The target is the C-terminal KH-like domain of a GTPase Der protein from Bacteroidota.

Target sequence: MKAVTGEVPTSELNTVILKAIESYHPPVVRGHPVKIKFVTQLPTATPSFAFFCNFPDDIKTPYRNYLENQLRSKFPLSGVPVRIYFRQK

Starting nanobody (VHH) sequence: QVQLVESGGGVVQPGRSLRLSCAASGSISSIYIMGWYRQAPGKQRELVASIIIDFSIINYADSVKGRFTISRDNSKNTMYLQMNSLKPEDTAVYYCYASRSPDAARVNDEKYNYWGQGTQVTVSS

Predicted complex (target, then binder):
Amino acid sequence: MKAVTGEVPTSELNTVILKAIESYHPPVVRGHPVKIKFVTQLPTATPSFAFFCNFPDDIKTPYRNYLENQLRSKFPLSGVPVRIYFRQK
Amino acid sequence: QVQLVESGGGVVQPGRSLRLSCAASGSISSIYIMGWYRQAPGKQRELVASIIIDFSIINYADSVKGRFTISRDNSKNTMYLQMNSLKPEDTAVYYCYASRSPDAARVNDEKYNYWGQGTQVTVSS
Repeated sequence: MKAVTGEVPTSELNTVILKAIESYHPPVVRGHPVKIKFVTQLPTATPSFAFFCNFPDDIKTPYRNYLENQLRSKFPLSGVPVRIYFRQK
Repeated sequence: QVQLVESGGGVVQPGRSLRLSCAASGSISSIYIMGWYRQAPGKQRELVASIIIDFSIINYADSVKGRFTISRDNSKNTMYLQMNSLKPEDTAVYYCYASRSPDAARVNDEKYNYWGQGTQVTVSS
């Protein structure tokens, strides 16, 4: 059975993304820290990534772009649409 | 414990339609993904269609786009696969699938995944 196109190993994904977050933390919004706890790739045809965090609505477009750029710089996603989702955990 | 029971398979002529059903029971409140896989003789099991519930994402394999439609009836805990314009290449055992994990890397991990018994679909003239 073929995996979804663009599948990235979960351990490598989290290592890369958590280091990126350590280098540049999400901005504080509404007086509380925003923490991204882990990321996983969803089993979809279009590469889709779910970030699990305490305050998903506080992750604004500039930081979303930062996370997407980190994904694209570390994994073979050039020229491929990528979708990013945030869910409270 | 989750139980998945498929129905609706059969033998049909090319161009005809079938509708598969998958009834889910047991501890279903923590299921993230439901979907359909199929396996033809001598081939690996492949994804046909899936629903990622919490994100309302529906996926189709390229080979079935425009012909197959996946849907759910939440009131009956039942998932459906409407298969139109069937081709001989669609001949396979079709499996209902559910997962407690949204993680693509865990598709084959028995701890998180549940499979139905399979239902045969045969498209032959």

The site on the target comprises the N-terminal segment from Met1 to Gly6, helix residue Thr10, the loop from Leu42 to Thr46, and strand residues Thr40, Gln41, Ala50, Phe52, Tyr85 and Arg87. All structures and binding effects are computed, not measured, and may be mistaken. Numbering is sequential along each chain, without an antibody scheme, and residues belong to the binder unless assigned to the target.

## Mutant 1

The binder bearing alanine in place of Ile57, in CDR2, is predicted to bind worse than the running best, here the starting design. Alanine offers less hydrophobic surface, but neither design is placed reliably on the target, so contacts cannot explain the loss.

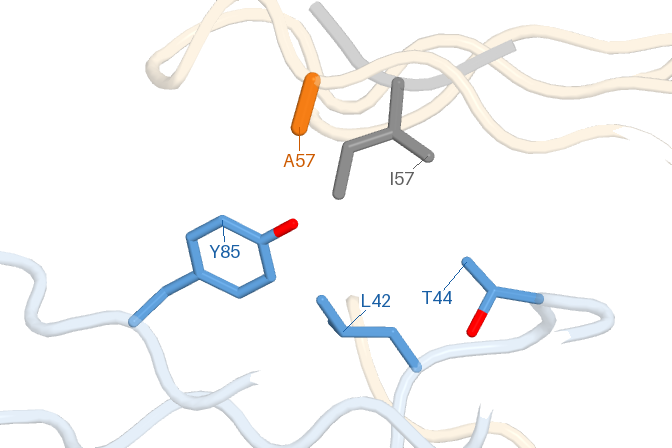
Alanine (orange) in place of Ile57 (gray), with target Leu42, Thr44 and Tyr85 (blue). In every panel, a dashed line is a polar contact in that particular model; the description keeps to bonds found in a majority of the models.

## Mutant 2

As modelled, methionine in place of Ile57 is a loss for binding. The pose remains uncertain. Since methionine is also nonpolar, the branched shape of isoleucine may matter alongside its hydrophobicity. Ile57 stays.

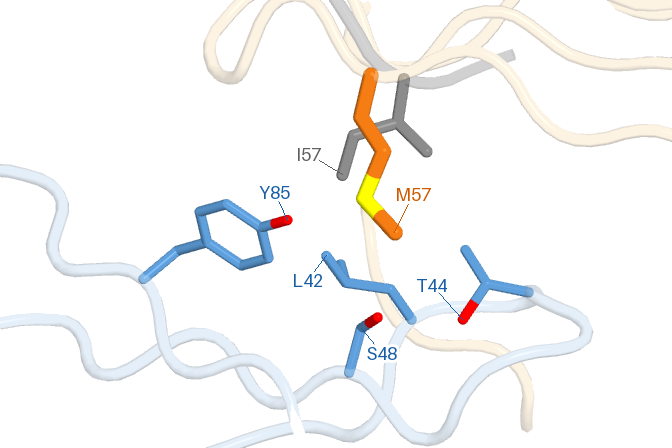
Methionine in place of Ile57, with target Leu42, Thr44, Ser48 and Tyr85.

## Mutant 3

Predicted affinity with asparagine in place of Tyr32, in CDR1, declines from the running best. A small amide replaces an aromatic ring, but without a dependable pose for either design the cause is unresolved. The edit is dropped.

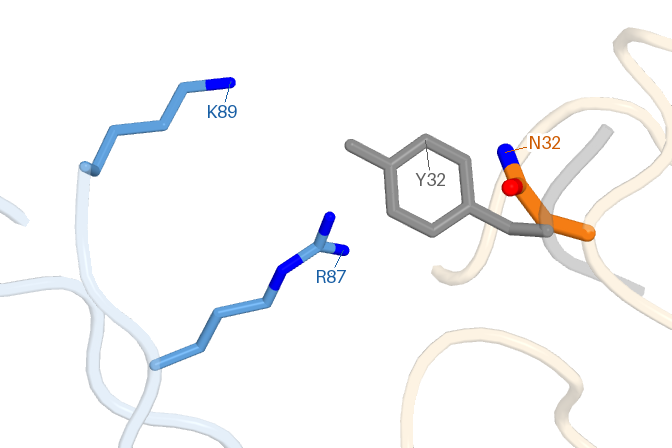
Asparagine in place of Tyr32, with target Arg87 and Lys89.

## Mutant 4

If valine is put in place of Ser50, in CDR2, binding is expected to go up. The binder now adopts a credible pose, with Val50 resting against target Thr44. Exchanging a hydroxyl for a branched nonpolar group plausibly gives the threonine methyl a better partner. This mutant becomes the running best.

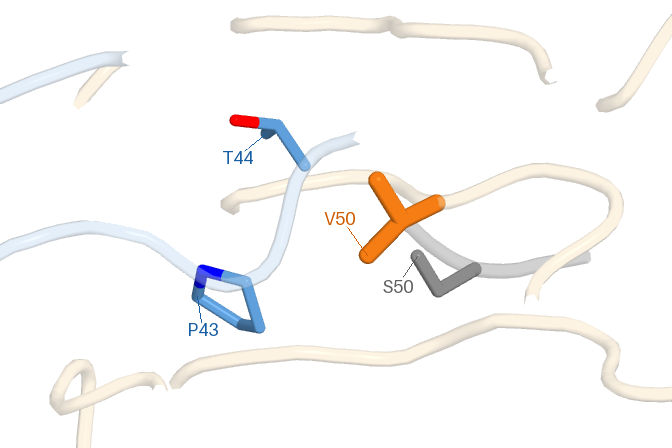
Valine in place of Ser50, with target Pro43 and Thr44.

## Mutant 5

The binder bearing tyrosine in place of Ile52 (CDR2) and threonine in place of Pro102 (CDR3) is predicted to bind far worse than the running best. Ile52 lies against target Pro43 and Thr44, while Pro102 grazes target Thr40 through Pro43 and Phe52. The mutant has no reliable pose. Tyrosine may crowd the target loop, or threonine may be too polar, but the effects cannot be separated. Neither edit is kept.

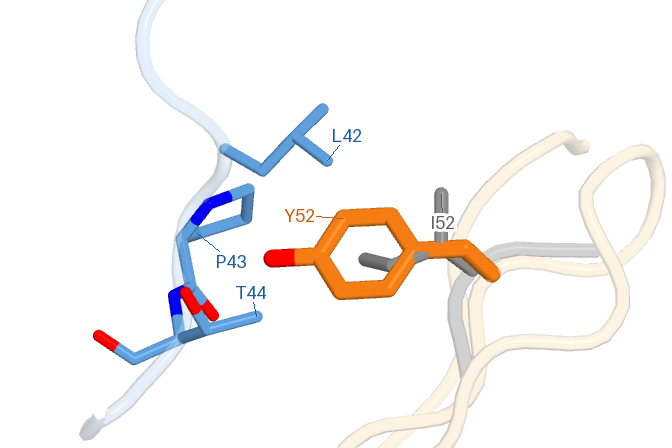
Tyrosine in place of Ile52, overlaid on the earlier design's pose, with target Leu42, Pro43 and Thr44.

## Mutant 6

By prediction, tryptophan in place of Asp103, in CDR3, is a large loss for binding. Asp103 hydrogen-bonds to target Thr10 and Thr40, and the mutant cannot be positioned with confidence. A bulky indole probably cannot stand in for this compact hydrogen-bond acceptor. Asp103 stays.

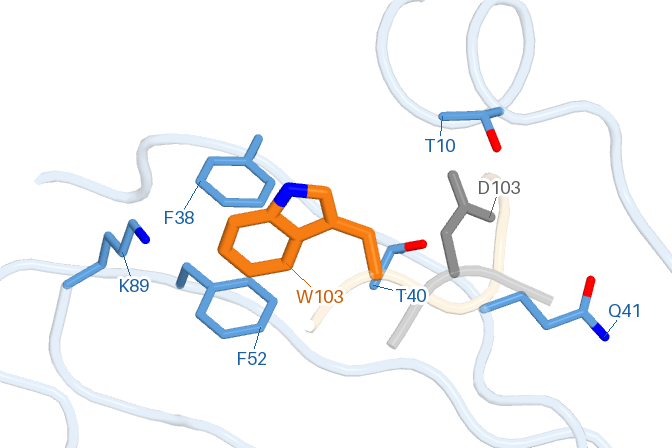
Tryptophan in place of Asp103, with target Thr10, Phe38, Thr40, Gln41, Phe52 and Lys89.

## Mutant 7

Computed affinity with valine in place of Pro102 improves on the running best. Where proline only skims the surface, valine sits against target Leu42, and binder Phe55 gains contact with the same leucine. The benefit may come from this small hydrophobic cluster, or from releasing proline's backbone constraint. Val102 is carried forward with Val50.

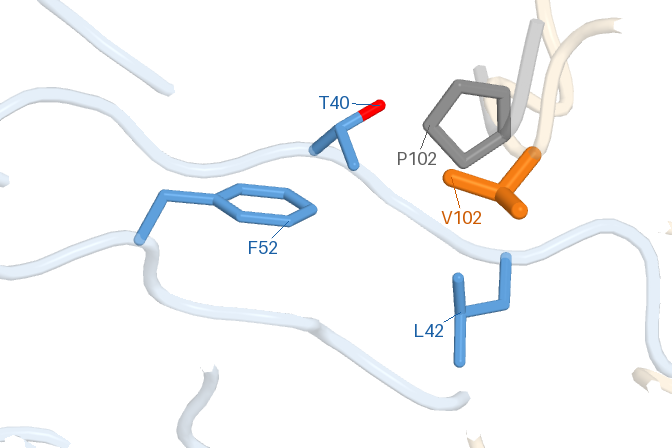
Valine in place of Pro102, with target Thr40, Leu42 and Phe52.

## Mutant 8

If proline is put in place of Ile57, binding is expected to fall sharply. In the running best, Ile57 leans on target Tyr85, whereas the mutant lacks a trustworthy pose. Proline may both forfeit that packing and distort the CDR2 backbone. The edit is discarded.

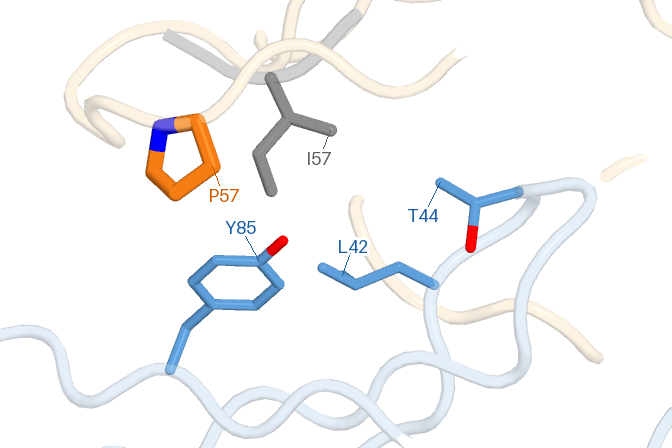
Proline in place of Ile57, with target Leu42, Thr44 and Tyr85.

## Mutant 9

The binder bearing aspartate in place of Ala104, in CDR3, is predicted to bind far worse than the running best. Ala104 forms a backbone-to-backbone hydrogen bond with target Gln41 and fits against target Gln41 and Pro43. With aspartate the pose becomes uncertain, perhaps because a carboxylate is costly to bury so close to the target. Ala104 stays.

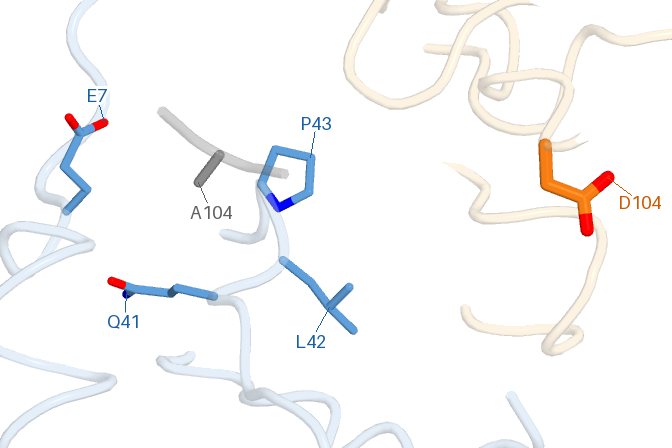
Aspartate in place of Ala104, overlaid on the earlier design's pose, with target Glu7, Gln41, Leu42 and Pro43.

## Mutant 10

As modelled, tryptophan in place of Asp103, now beside Val102, is a large loss for binding. The indole meets target Phe38, but the hydrogen bond to target Thr40 disappears, as does the contact between binder Phe55 and target Leu42. The new aromatic packing apparently cannot compensate, and the edit is dropped.

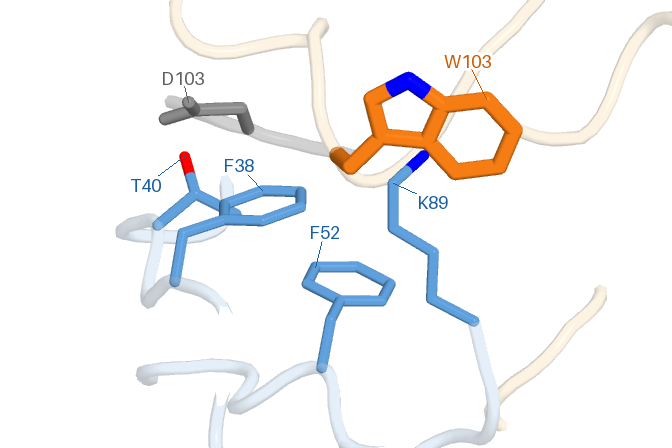
Tryptophan in place of Asp103, with the old binder overlaid on the new pose, alongside target Phe38, Thr40, Phe52 and Lys89.

## Mutant 11

Predicted affinity with arginine in place of Asn108, in CDR3, declines from the running best. Asn108 touches target Lys2 and hydrogen-bonds to the backbone of target Ala3. Arginine instead forms a salt bridge with target Glu7, while framework Tyr37, Gln44 and Arg45 lose their packing against target Ala3, Val4 and Met1, respectively. The looser hold on the target's N-terminus seems to outweigh the charge pair. Asn108 stays.

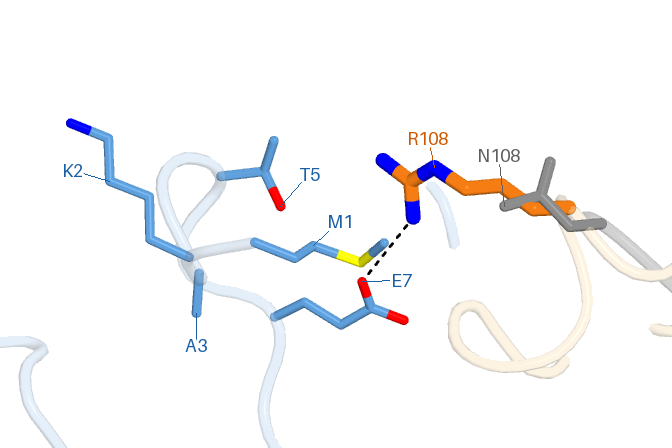
Arginine in place of Asn108, with target Met1, Lys2, Ala3, Thr5 and Glu7.

## Mutant 12

With lysine in place of Tyr32 and valine in place of Ile52, binding is expected to go up. Neither residue at position 32 contacts the target consistently. Ile52 rests against target Leu42 and Thr44, whereas the shorter valine only brushes the threonine. These contacts do not explain the gain, and neither edit can be credited alone. Both enter the running best.

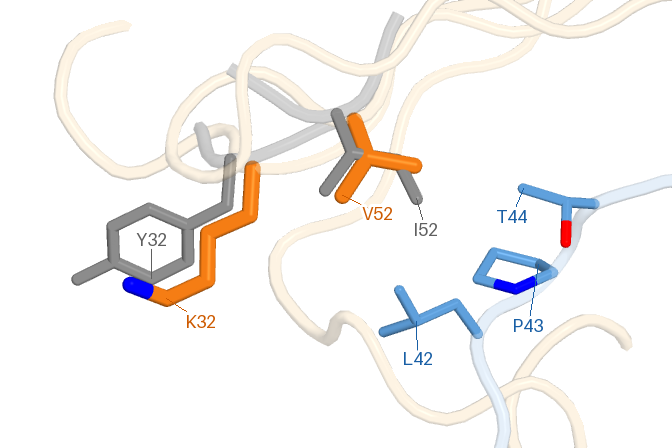
Valine in place of Ile52 and lysine in place of Tyr32, with target Leu42, Pro43 and Thr44.

## Mutant 13

The binder bearing serine in place of Asn59 (CDR2) and serine in place of Ala104 is predicted to bind worse than the running best. Ser59 preserves the contact with target Thr44 and the hydrogen bond to the backbone of target Ala45, but loses asparagine's bonds to the backbone and side chain of target Thr46. Ser104 trades packing against target Gln41 for further hydrogen bonding to its backbone, and the backbone of binder Phe55 gains a bond to target Arg87. The shorter reach of Ser59 may be responsible, although this pair cannot establish that. The mutant is set aside.

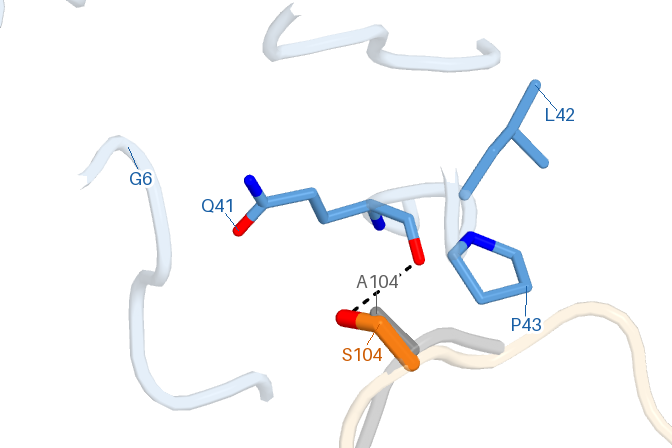
Serine in place of Ala104, with target Gly6, Gln41, Leu42 and Pro43.

## Mutant 14

By prediction, phenylalanine in place of Ile33 (CDR1) together with histidine in place of Val102 is a large loss for binding. Position 33 still contacts target Pro43 and position 102 still contacts target Leu42, so the partners offer no explanation. Either ring might fit less well than the branched aliphatic group it replaces. Neither edit is kept.

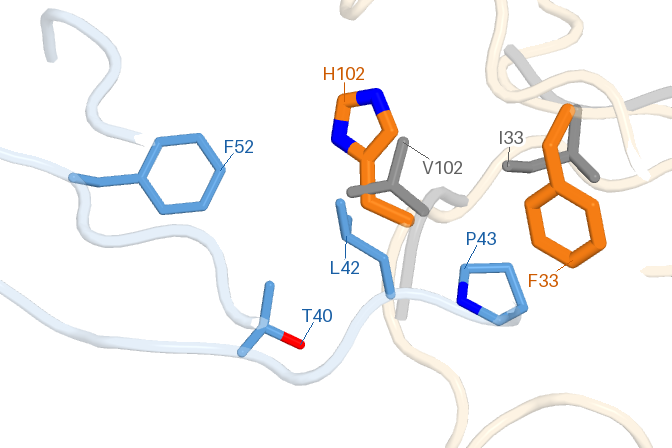
Histidine in place of Val102 and phenylalanine in place of Ile33, with target Thr40, Leu42, Pro43 and Phe52.

## Mutant 15

Computed affinity with serine in place of Ala104 alone stays about level with the running best. Serine retains the backbone pairing with target Gln41 and the contact with target Pro43. Its added hydrogen bond to the glutamine's backbone may merely offset lost packing and the cost of desolvating a hydroxyl. This points to Ser59 as the likelier cause of the decline in mutant 13. Ala104 stays.

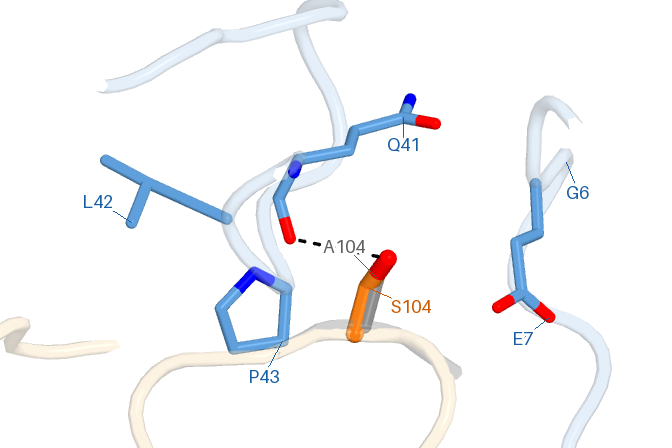
Serine in place of Ala104, with target Gly6, Glu7, Gln41, Leu42 and Pro43.

## Mutant 16

If tyrosine is put in place of Phe55, in CDR2, binding is expected to drop steeply. Phe55 nestles among target Leu42, Ala50, Phe52, Tyr85 and Arg87. Tyrosine keeps only target Phe52 and Arg87, hydrogen-bonding to the latter through its own backbone. Binder Ala104 gains contact with target Leu42, but Asp103 loses its bond to target Thr40, and Lys65 approaches the like-charged target Arg83. The hydroxyl seems to suit this largely nonpolar patch poorly, shifting the interface. Phe55 stays.

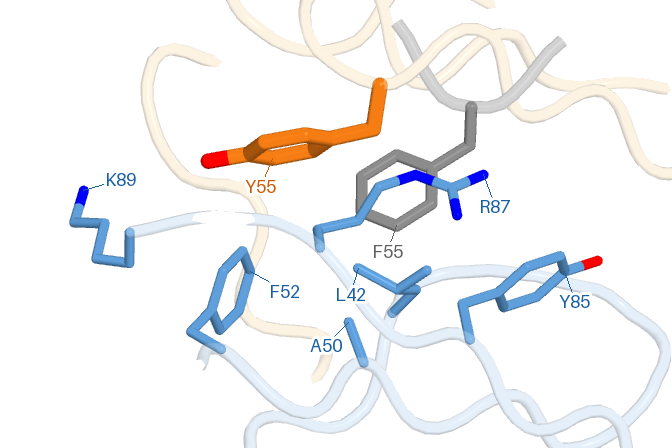
Tyrosine in place of Phe55, with target Leu42, Ala50, Phe52, Tyr85, Arg87 and Lys89.

## Final design and target preferences

The best design overall is mutant 12, which carries lysine in place of Tyr32 and valine in place of Ser50, Ile52 and Pro102. It is predicted to bind far better than the starting design, with moderate confidence in the modelled interface.

Final sequence: QVQLVESGGGVVQPGRSLRLSCAASGSISSIKIMGWYRQAPGKQRELVAVIVIDFSIINYADSVKGRFTISRDNSKNTMYLQMNSLKPEDTAVYYCYASRSVDAARVNDEKYNYWGQGTQVTVSS

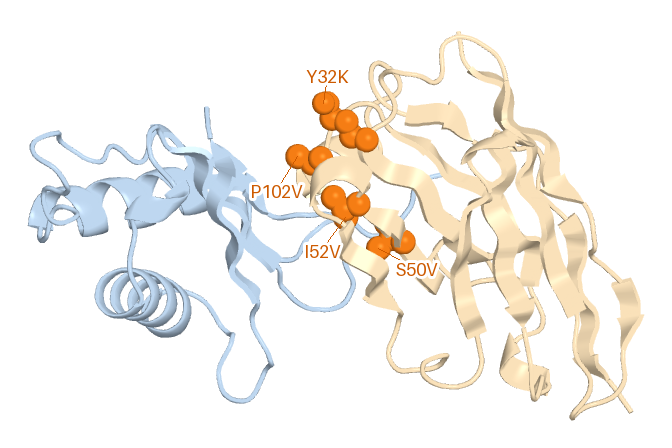
The final complex, with the target pale blue, the binder pale orange and side chains that differ from the start as orange spheres.

The predictions favor compact, branched nonpolar side chains against the target loop, most clearly Val50 on target Thr44 and Val102 on target Leu42. On the neighbouring strands they favor phenylalanine at position 55 and isoleucine at position 57. Evidence for Lys32, Ile33 and Val52 comes only from paired edits.

The favored polar contacts are Asp103 with target Thr10 and Thr40, Asn108 with the backbone of target Ala3, and probably Asn59 with target Ala45 and Thr46. Position 104 suits a small, uncharged residue, alanine or serine, whose backbone pairs with target Gln41. The framework also contributes, although no edit tests it directly: Tyr37, Gln39, Gln44, Arg45, Tyr95 and Trp115 cradle the target's N-terminus, and Leu47 meets the target loop.

The predictions disfavor tyrosine at 55, alanine, methionine or proline at 57, tryptophan at 103, aspartate at 104 and, for unclear reasons, asparagine at 32. They also disfavor arginine at 108, where a new salt bridge comes at the expense of existing packing and hydrogen bonding.